The binder covered a patch on a YbjN domain-containing protein from Chlorobium, made up of one face of a helix, the edge of a neighbouring strand and an acidic loop. The binder was a nanobody, numbered here sequentially along its chain. All structures and binding effects were computed, with no experimental measurements.

Target sequence: MRLAQLLEAFIEDIGWKDQLEIIEDEGISRLAVRLSVGNRSYRLMLEGYEMQHWLVLCLYAPFTVRASKFVDACMLFNFINSSYSYSGNISVADDGIICYKQIVDLDDTGAEIALIYNMLHAAVNMYERNADEIEDVAVNEARYEDVRKDIERKTDQSGLTENEG

Starting binder: QVQLQESGGGLVQAGGSLRLSCAASGYTGGIAKIGWYRQAPGKEREFVAAILLGRITVYADSVKGRFTISRDNAKNTVYLQMNSLKPEDTAVYYCAALQLGREISRYWGQGTQVTVSS

A model of the two together, with the target as the first chain:
Amino acid sequence: MRLAQLLEAFIEDIGWKDQLEIIEDEGISRLAVRLSVGNRSYRLMLEGYEMQHWLVLCLYAPFTVRASKFVDACMLFNFINSSYSYSGNISVADDGIICYKQIVDLDDTGAEIALIYNMLHAAVNMYERNADEIEDVAVNEARYEDVRKDIERKTDQSGLTENEG
Amino acid sequence: QVQLQESGGGLVQAGGSLRLSCAASGYTGGIAKIGWYRQAPGKEREFVAAILLGRITVYADSVKGRFTISRDNAKNTVYLQMNSLKPEDTAVYYCAALQLGREISRYWGQGTQVTVSS
Repeated sequence: MRLAQLLEAFIEDIGWKDQLEIIEDEGISRLAVRLSVGNRSYRLMLEGYEMQHWLVLCLYAPFTVRASKFVDACMLFNFINSSYSYSGNISVADDGIICYKQIVDLDDTGAEIALIYNMLHAAVNMYERNADEIEDVAVNEARYEDVRKDIERKTDQSGLTENEG
Repeated sequence: QVQLQESGGGLVQAGGSLRLSCAASGYTGGIAKIGWYRQAPGKEREFVAAILLGRITVYADSVKGRFTISRDNAKNTVYLQMNSLKPEDTAVYYCAALQLGREISRYWGQGTQVTVSS
């Protein structure tokens, strides 16, 4: 199982080997661990789908979207996704679970653990930049419109080119 | 070539604290992981804590809440703050780094002894 071997190579030095699940009948390999970024703990899931040749990364936020906040959260996630700043996308499920997801189709190409680190880098960057605003909209009383202005202000102060362009 | 030098080990009473340091030199970037492993006599080396990509922290379950890993970029130094130490934390602690490039390179320090007395 090619993707199982890739995941094993990624975790070999960290001692996460006991957390790697291989579902041979389905051709799926799954790693689920917690990562700390700043003051928040995120749940990482990496999955290898051998039949589809997919490597899937999910990084779950440590909070959910309250029922009354779904519209604001969806608008914020669409704004973040449309900026082209990240290689994956953030979304919310019907139960309020927030996930940043990236799927890479590896078809005929080889993959090395550097790909996993690059995917993780993008996911962590998204949350590092936006987690305060995401939490304010999802859990607290902030409206999307006000939070959008804060994100735009950060981008302008950093000297980045227009994300909305 | 990356070189790693540990310091800060020693003898401490149970419930006490120590801070380990790992000074890194000779690298030009591309460090995907730097962190701490430990090996007690007669046991396999086990993961303790690491910083991935310069800012993602991961911890073994056995030390979570008691140990804190951090980095001082100005000094190229990684620290392991160990609080609420227990006799089972007694081990040689190794600093280790993973550098990504055309080939994957792994580096280990020489280790520093931590002994926690009852």

In the starting model, the binder's CDR2 lay across the target's helix (Y117 to E128) and strand (L35 to V37), while CDR3 met the helix from I113 to Y117. CDR1, CDR3 and framework residues shared the target's loop at D13 to W16. Each design made one swap in the running best, initially this starting binder.

## Design 1: position 55

Swapping R to V at position 55 was predicted to make binding much looser. In CDR2, the binder's R55 had hydrogen-bonded to the target's H121 and N125, lain against V124 and formed a salt bridge with E128. Valine is short and can make none of those polar interactions, which may explain why no reliable pose emerged.

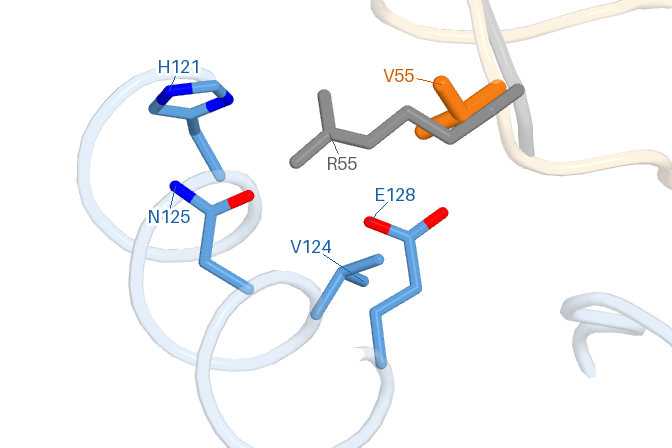
R to V at position 55, overlaid on the earlier pose near H121, V124, N125 and E128, with the old side chain gray, the new one orange and target residues blue. The close-ups each come from a single predicted structure, whose polar contacts are dashed; only those that persist from model to model count as bonds in the text.

## Design 2: position 54

Here G to D at position 54 sharply lowered predicted binding. This CDR2 glycine had no consistent contact with the target, and the variant could not be placed with confidence, so contacts offered no explanation. Glycine permits backbone angles that other residues resist, and the loop may have needed that freedom.

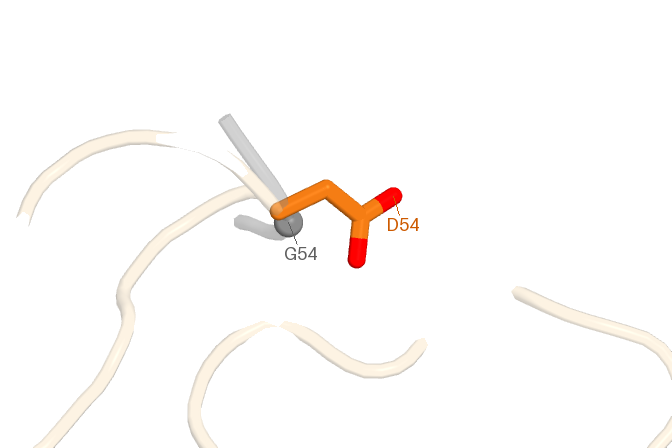
G to D at position 54, with no target residue close enough to be drawn.

## Design 3: position 53

For L to M at position 53, the computed verdict was a badly impaired binder. The CDR2 leucine had nestled against Y117, L120 and H121 on the target's helix, whereas the variant found no dependable pose. Methionine is also hydrophobic, but it is unbranched and more flexible, so shape probably mattered here.

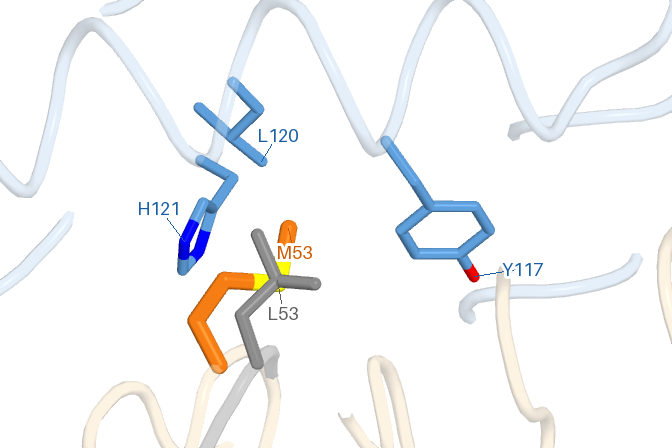
L to M at position 53, beside the target's Y117, L120 and H121.

## Design 4: position 104

With I to Y at position 104, predicted affinity fell far below the running best. The CDR3 isoleucine had rested against the target's I113. The variant's placement was uncertain; a large ring with a polar tip may have been a poor partner for that aliphatic spot.

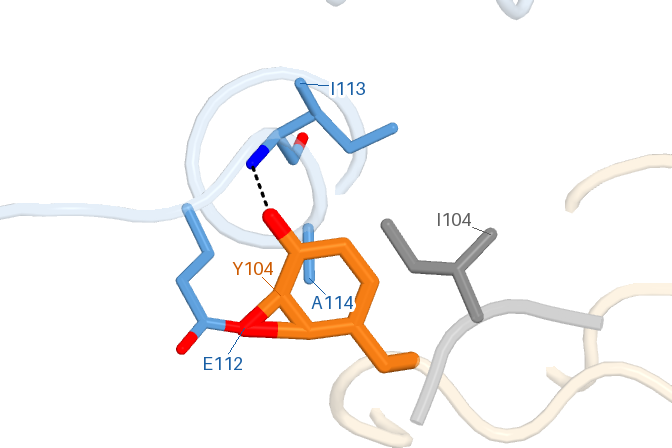
I to Y at position 104, near the target's E112, I113 and A114.

## Design 5: position 58

The predicted effect of V to I at position 58 was much stronger binding. At the end of CDR2, valine had touched the target's W16; isoleucine kept that contact and also reached I14. The extra carbon plausibly filled space against the hydrophobic part of the target's loop.

Other contacts shifted too. The binder's K33 gained a hydrogen bond to the backbone of the target's E12, its R106 changed salt-bridge partner from D13 to E12, and its I56 lost touch with V37. This design became the running best, and I58 was carried forward.

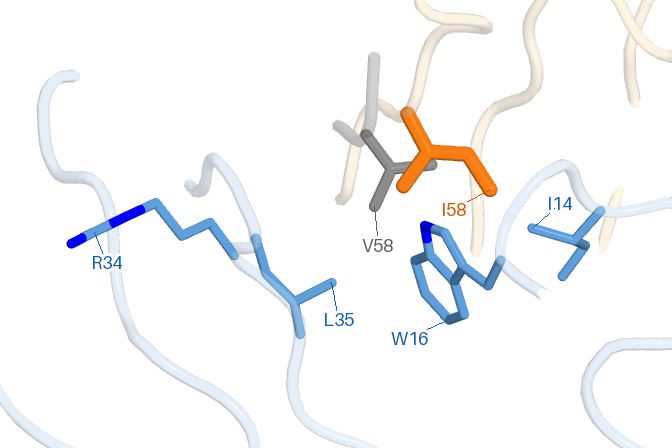
V to I at position 58, among the target's I14, W16, R34 and L35.

## Design 6: position 104

In the model, I to T at position 104 rendered the binder far less sticky toward the target. No convincing pose replaced the one in which isoleucine met the target's I113. Threonine is branched like isoleucine but smaller and polar, so it probably covered that hydrophobic partner poorly.

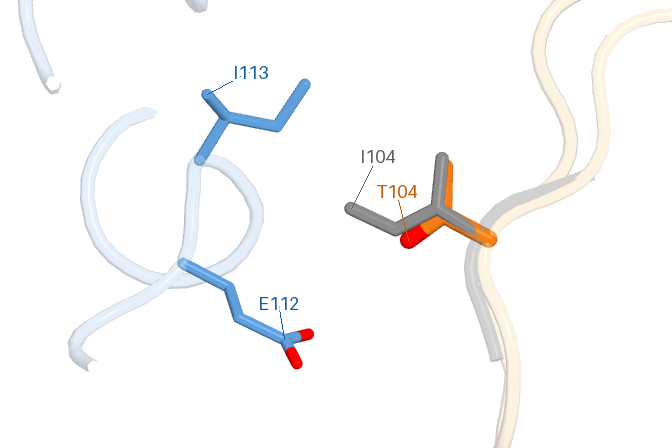
I to T at position 104, overlaid on the earlier pose near the target's E112 and I113.

## Design 7: position 55

After R to I at position 55, the binder was predicted to hold the target far more loosely. Isoleucine touched the target's V37 and E128, but arginine's hydrogen bonds to H121 and N125, its contact with V124 and its salt bridge to E128 were gone. Elsewhere, the binder's K33 let go of the target's E12 and I14, and R106 returned to D13. As with valine, a hydrophobic side chain seemed unable to replace arginine at this polar end of the helix.

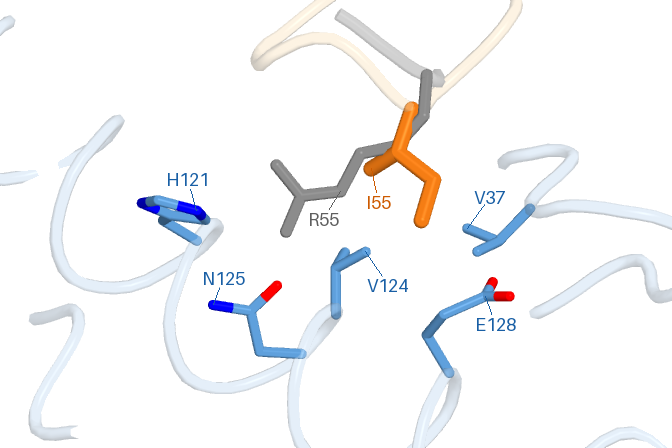
R to I at position 55, with the target's V37, H121, V124, N125 and E128.

## Design 8: position 56

Here I to H at position 56 lowered computed binding. The CDR2 isoleucine had sat between the target's strand and helix, against L35, L120 and V124. The variant adopted a different pose, in which histidine only grazed the target's L160. A polar ring was probably ill suited to the original hydrophobic groove.

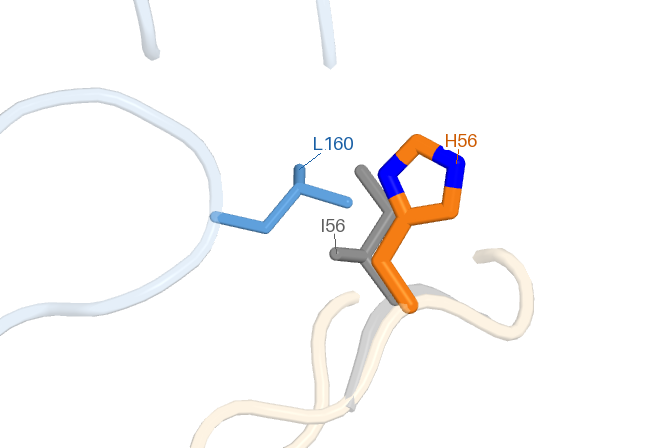
I to H at position 56, with the old binder overlaid on the new pose, near the target's L160.

## Design 9: position 52

The L to G swap at position 52 was judged, by prediction, to impair the binder severely. In the running best, this CDR2 leucine leaned on the target's Y117. Glycine made no lasting contact, and the binder settled in another pose. Removing the side chain likely both uncovered the tyrosine and loosened the loop.

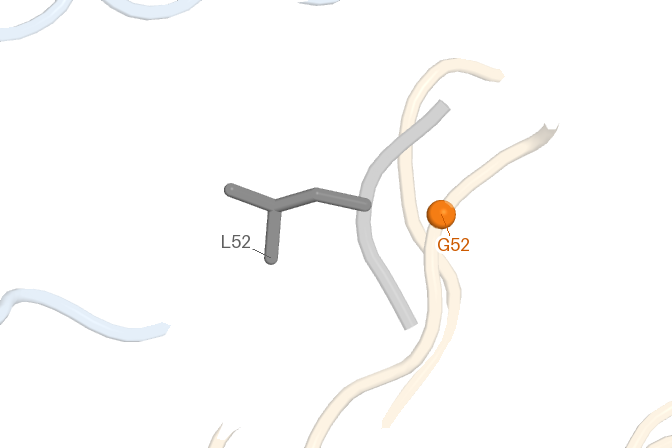
L to G at position 52, with the old binder overlaid on the new pose and no target residue close enough to be drawn.

## Design 10: position 104

With I to Y at position 104, now alongside I58, expected affinity dropped steeply relative to the running best. Again there was no trustworthy pose. Since both the larger tyrosine and the smaller threonine had fared badly, the target's I113 appeared to favor a medium-sized, nonpolar partner.

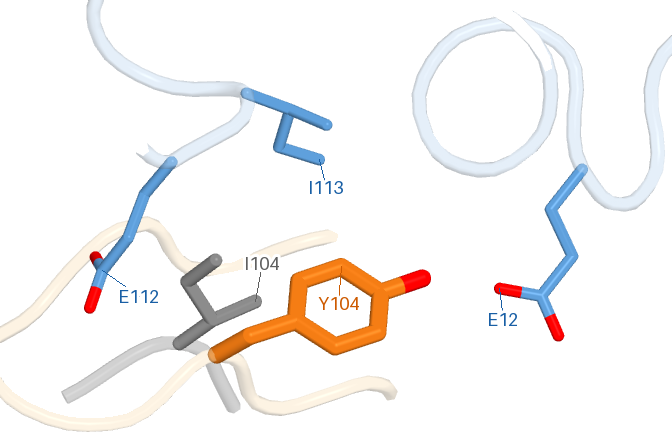
I to Y at position 104, overlaid on the earlier pose near the target's E12, E112 and I113.

## Design 11: position 57

The effect of T to R at position 57 was predicted to be stronger binding. This CDR2 residue ran along the target's strand, where threonine had made a backbone-to-backbone hydrogen bond with S36. Arginine kept that bond, lay against S36 and added a hydrogen bond to the backbone of G38. The binder's I56 also regained contact with the target's V37.

Arginine's long side chain ends in a group that readily donates hydrogen bonds, which probably let it secure more of the strand's edge. This design became the running best, carrying R57 and I58 forward.

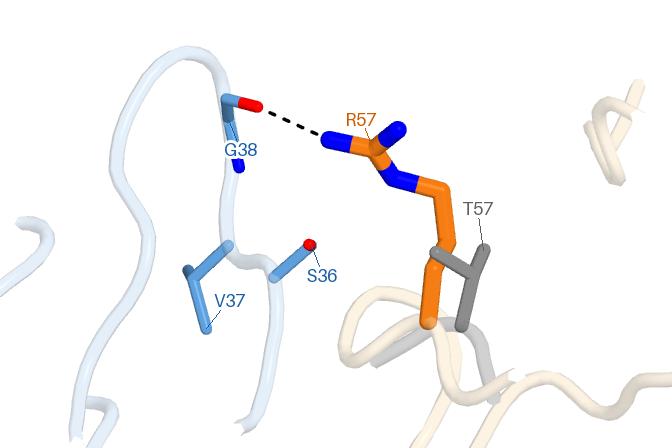
T to R at position 57, along the target's S36, V37 and G38.

## Design 12: position 55

Swapping R to E at position 55 left the modelled binder much less sticky. Arginine had still been hydrogen-bonded to the target's H121, resting on V124 and paired with E128. The variant gave no reliable pose, and glutamate would be expected to repel E128. Together with valine and isoleucine, this suggested a need for a long, positive side chain.

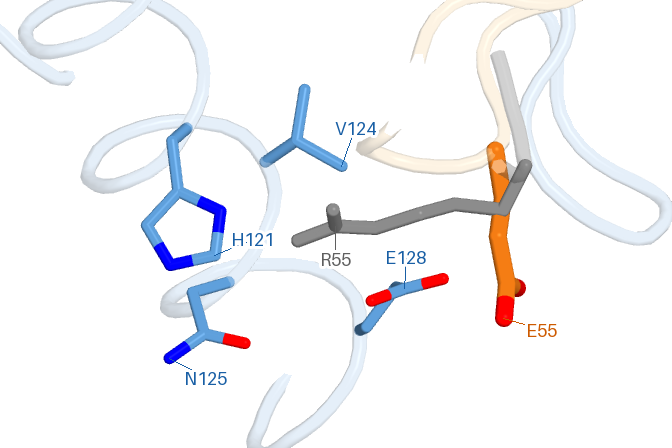
R to E at position 55, overlaid on the earlier pose near the target's H121, V124, N125 and E128.

## Design 13: position 52

With L to I at position 52, the binder was predicted to grip the target much more loosely. Leucine had contacted the target's Y117, but its isomer could not be positioned with confidence. Isoleucine branches closer to the backbone, so this result and the glycine one suggested that leucine's particular shape mattered.

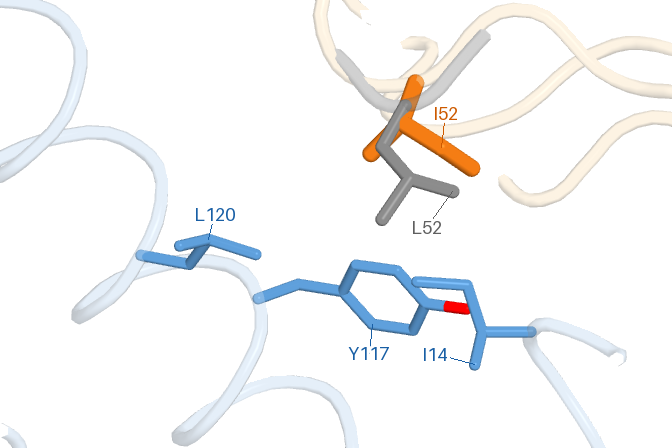
L to I at position 52, near the target's I14, Y117 and L120.

## Design 14: position 57

Here R to N at position 57 greatly reduced predicted binding, and no dependable pose emerged. Asparagine was probably too short to reproduce arginine's reach past the target's S36 to G38. That did not explain the whole loss, because the similarly short threonine had supported a pose.

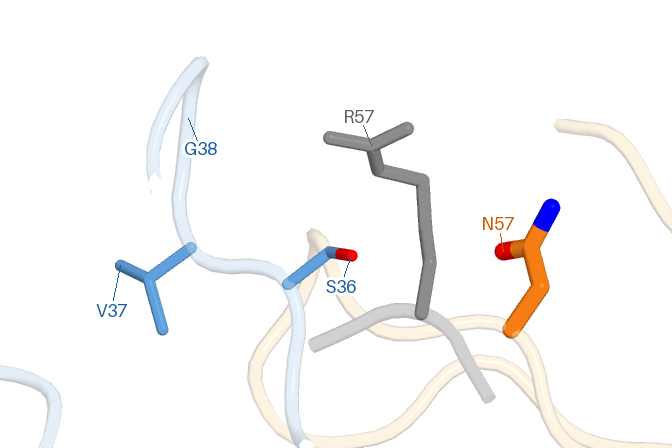
R to N at position 57, beside the target's S36, V37 and G38.

## Design 15: position 100

For L to V at position 100, the computed verdict was a much poorer binder. The CDR3 leucine had spanned the target's I113, A114 and Y117, while valine touched only A114, apparently too short to cover the rest. The binder's I58 picked up the target's L35, but K33 lost its hydrogen bond to E12 and R55 came away from V124.

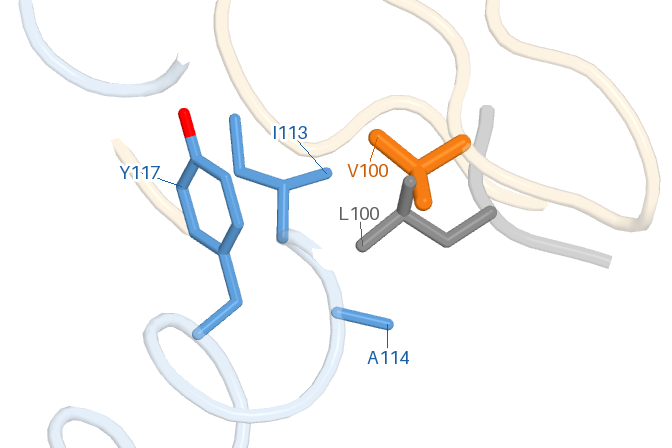
L to V at position 100, facing the target's I113, A114 and Y117.

## Design 16: position 57

With R to K at position 57, predicted affinity decreased relative to the running best. Lysine retained the backbone pairing with the target's S36, but neither lay against that residue nor bonded to G38. Again the binder's K33 lost E12 and its R55 lost V124. Positive charge alone seemed insufficient; arginine's broader hydrogen-bonding tip may have made the difference.

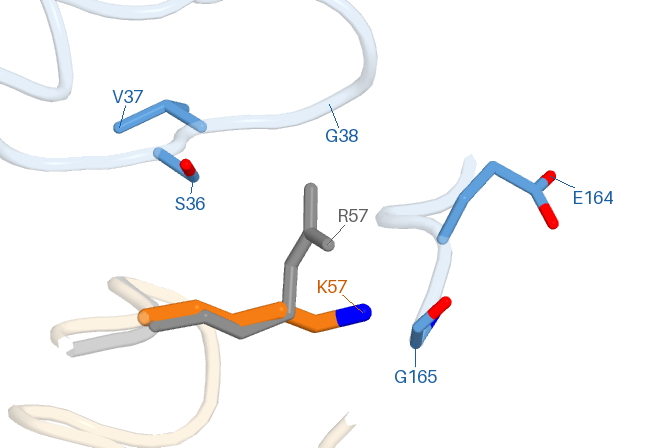
R to K at position 57, with the target's S36, V37, G38, E164 and G165.

## The final design

The best design overall was design 11, combining V to I at position 58 with T to R at position 57. It had a confidently modelled interface and was predicted to bind much more strongly than the starting binder.

Final binder: QVQLQESGGGLVQAGGSLRLSCAASGYTGGIAKIGWYRQAPGKEREFVAAILLGRIRIYADSVKGRFTISRDNAKNTVYLQMNSLKPEDTAVYYCAALQLGREISRYWGQGTQVTVSS

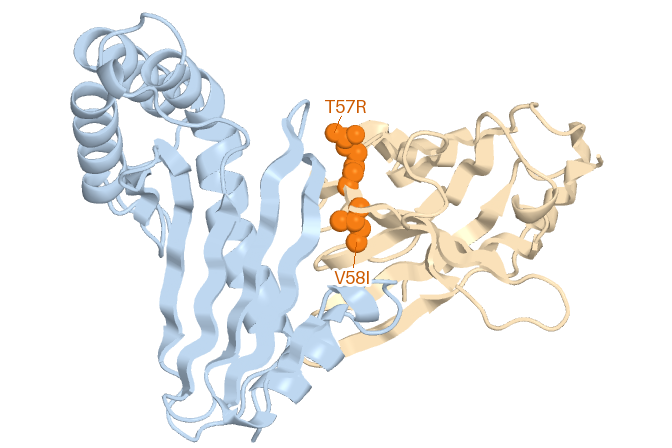
The final complex, with the target pale blue, the binder pale orange and the side chains changed from the start as orange spheres.

## What this target wants

Along the target's helix, the predictions favored closely fitted aliphatic side chains on the binder: leucines at 52, 53 and 100 around Y117, isoleucine at 104 against I113, and isoleucine at 56 in the groove between helix and strand. They favored arginine at 55 to pair with the target's E128, arginine at 57 to follow S36 to G38, and isoleucine at 58 to reach I14 and W16. The binder's K33, Y37, R45 and R106 made polar contacts with the target's E12 and D13 in the final model, though none was varied.

The predictions argued against hydrophobic or acidic residues at binder position 55, polar ones at 56 and 104, asparagine or lysine at 57, and aspartate in place of G54. They also disfavored shortening or reshaping the leucines, where even chemically conservative swaps carried large predicted costs.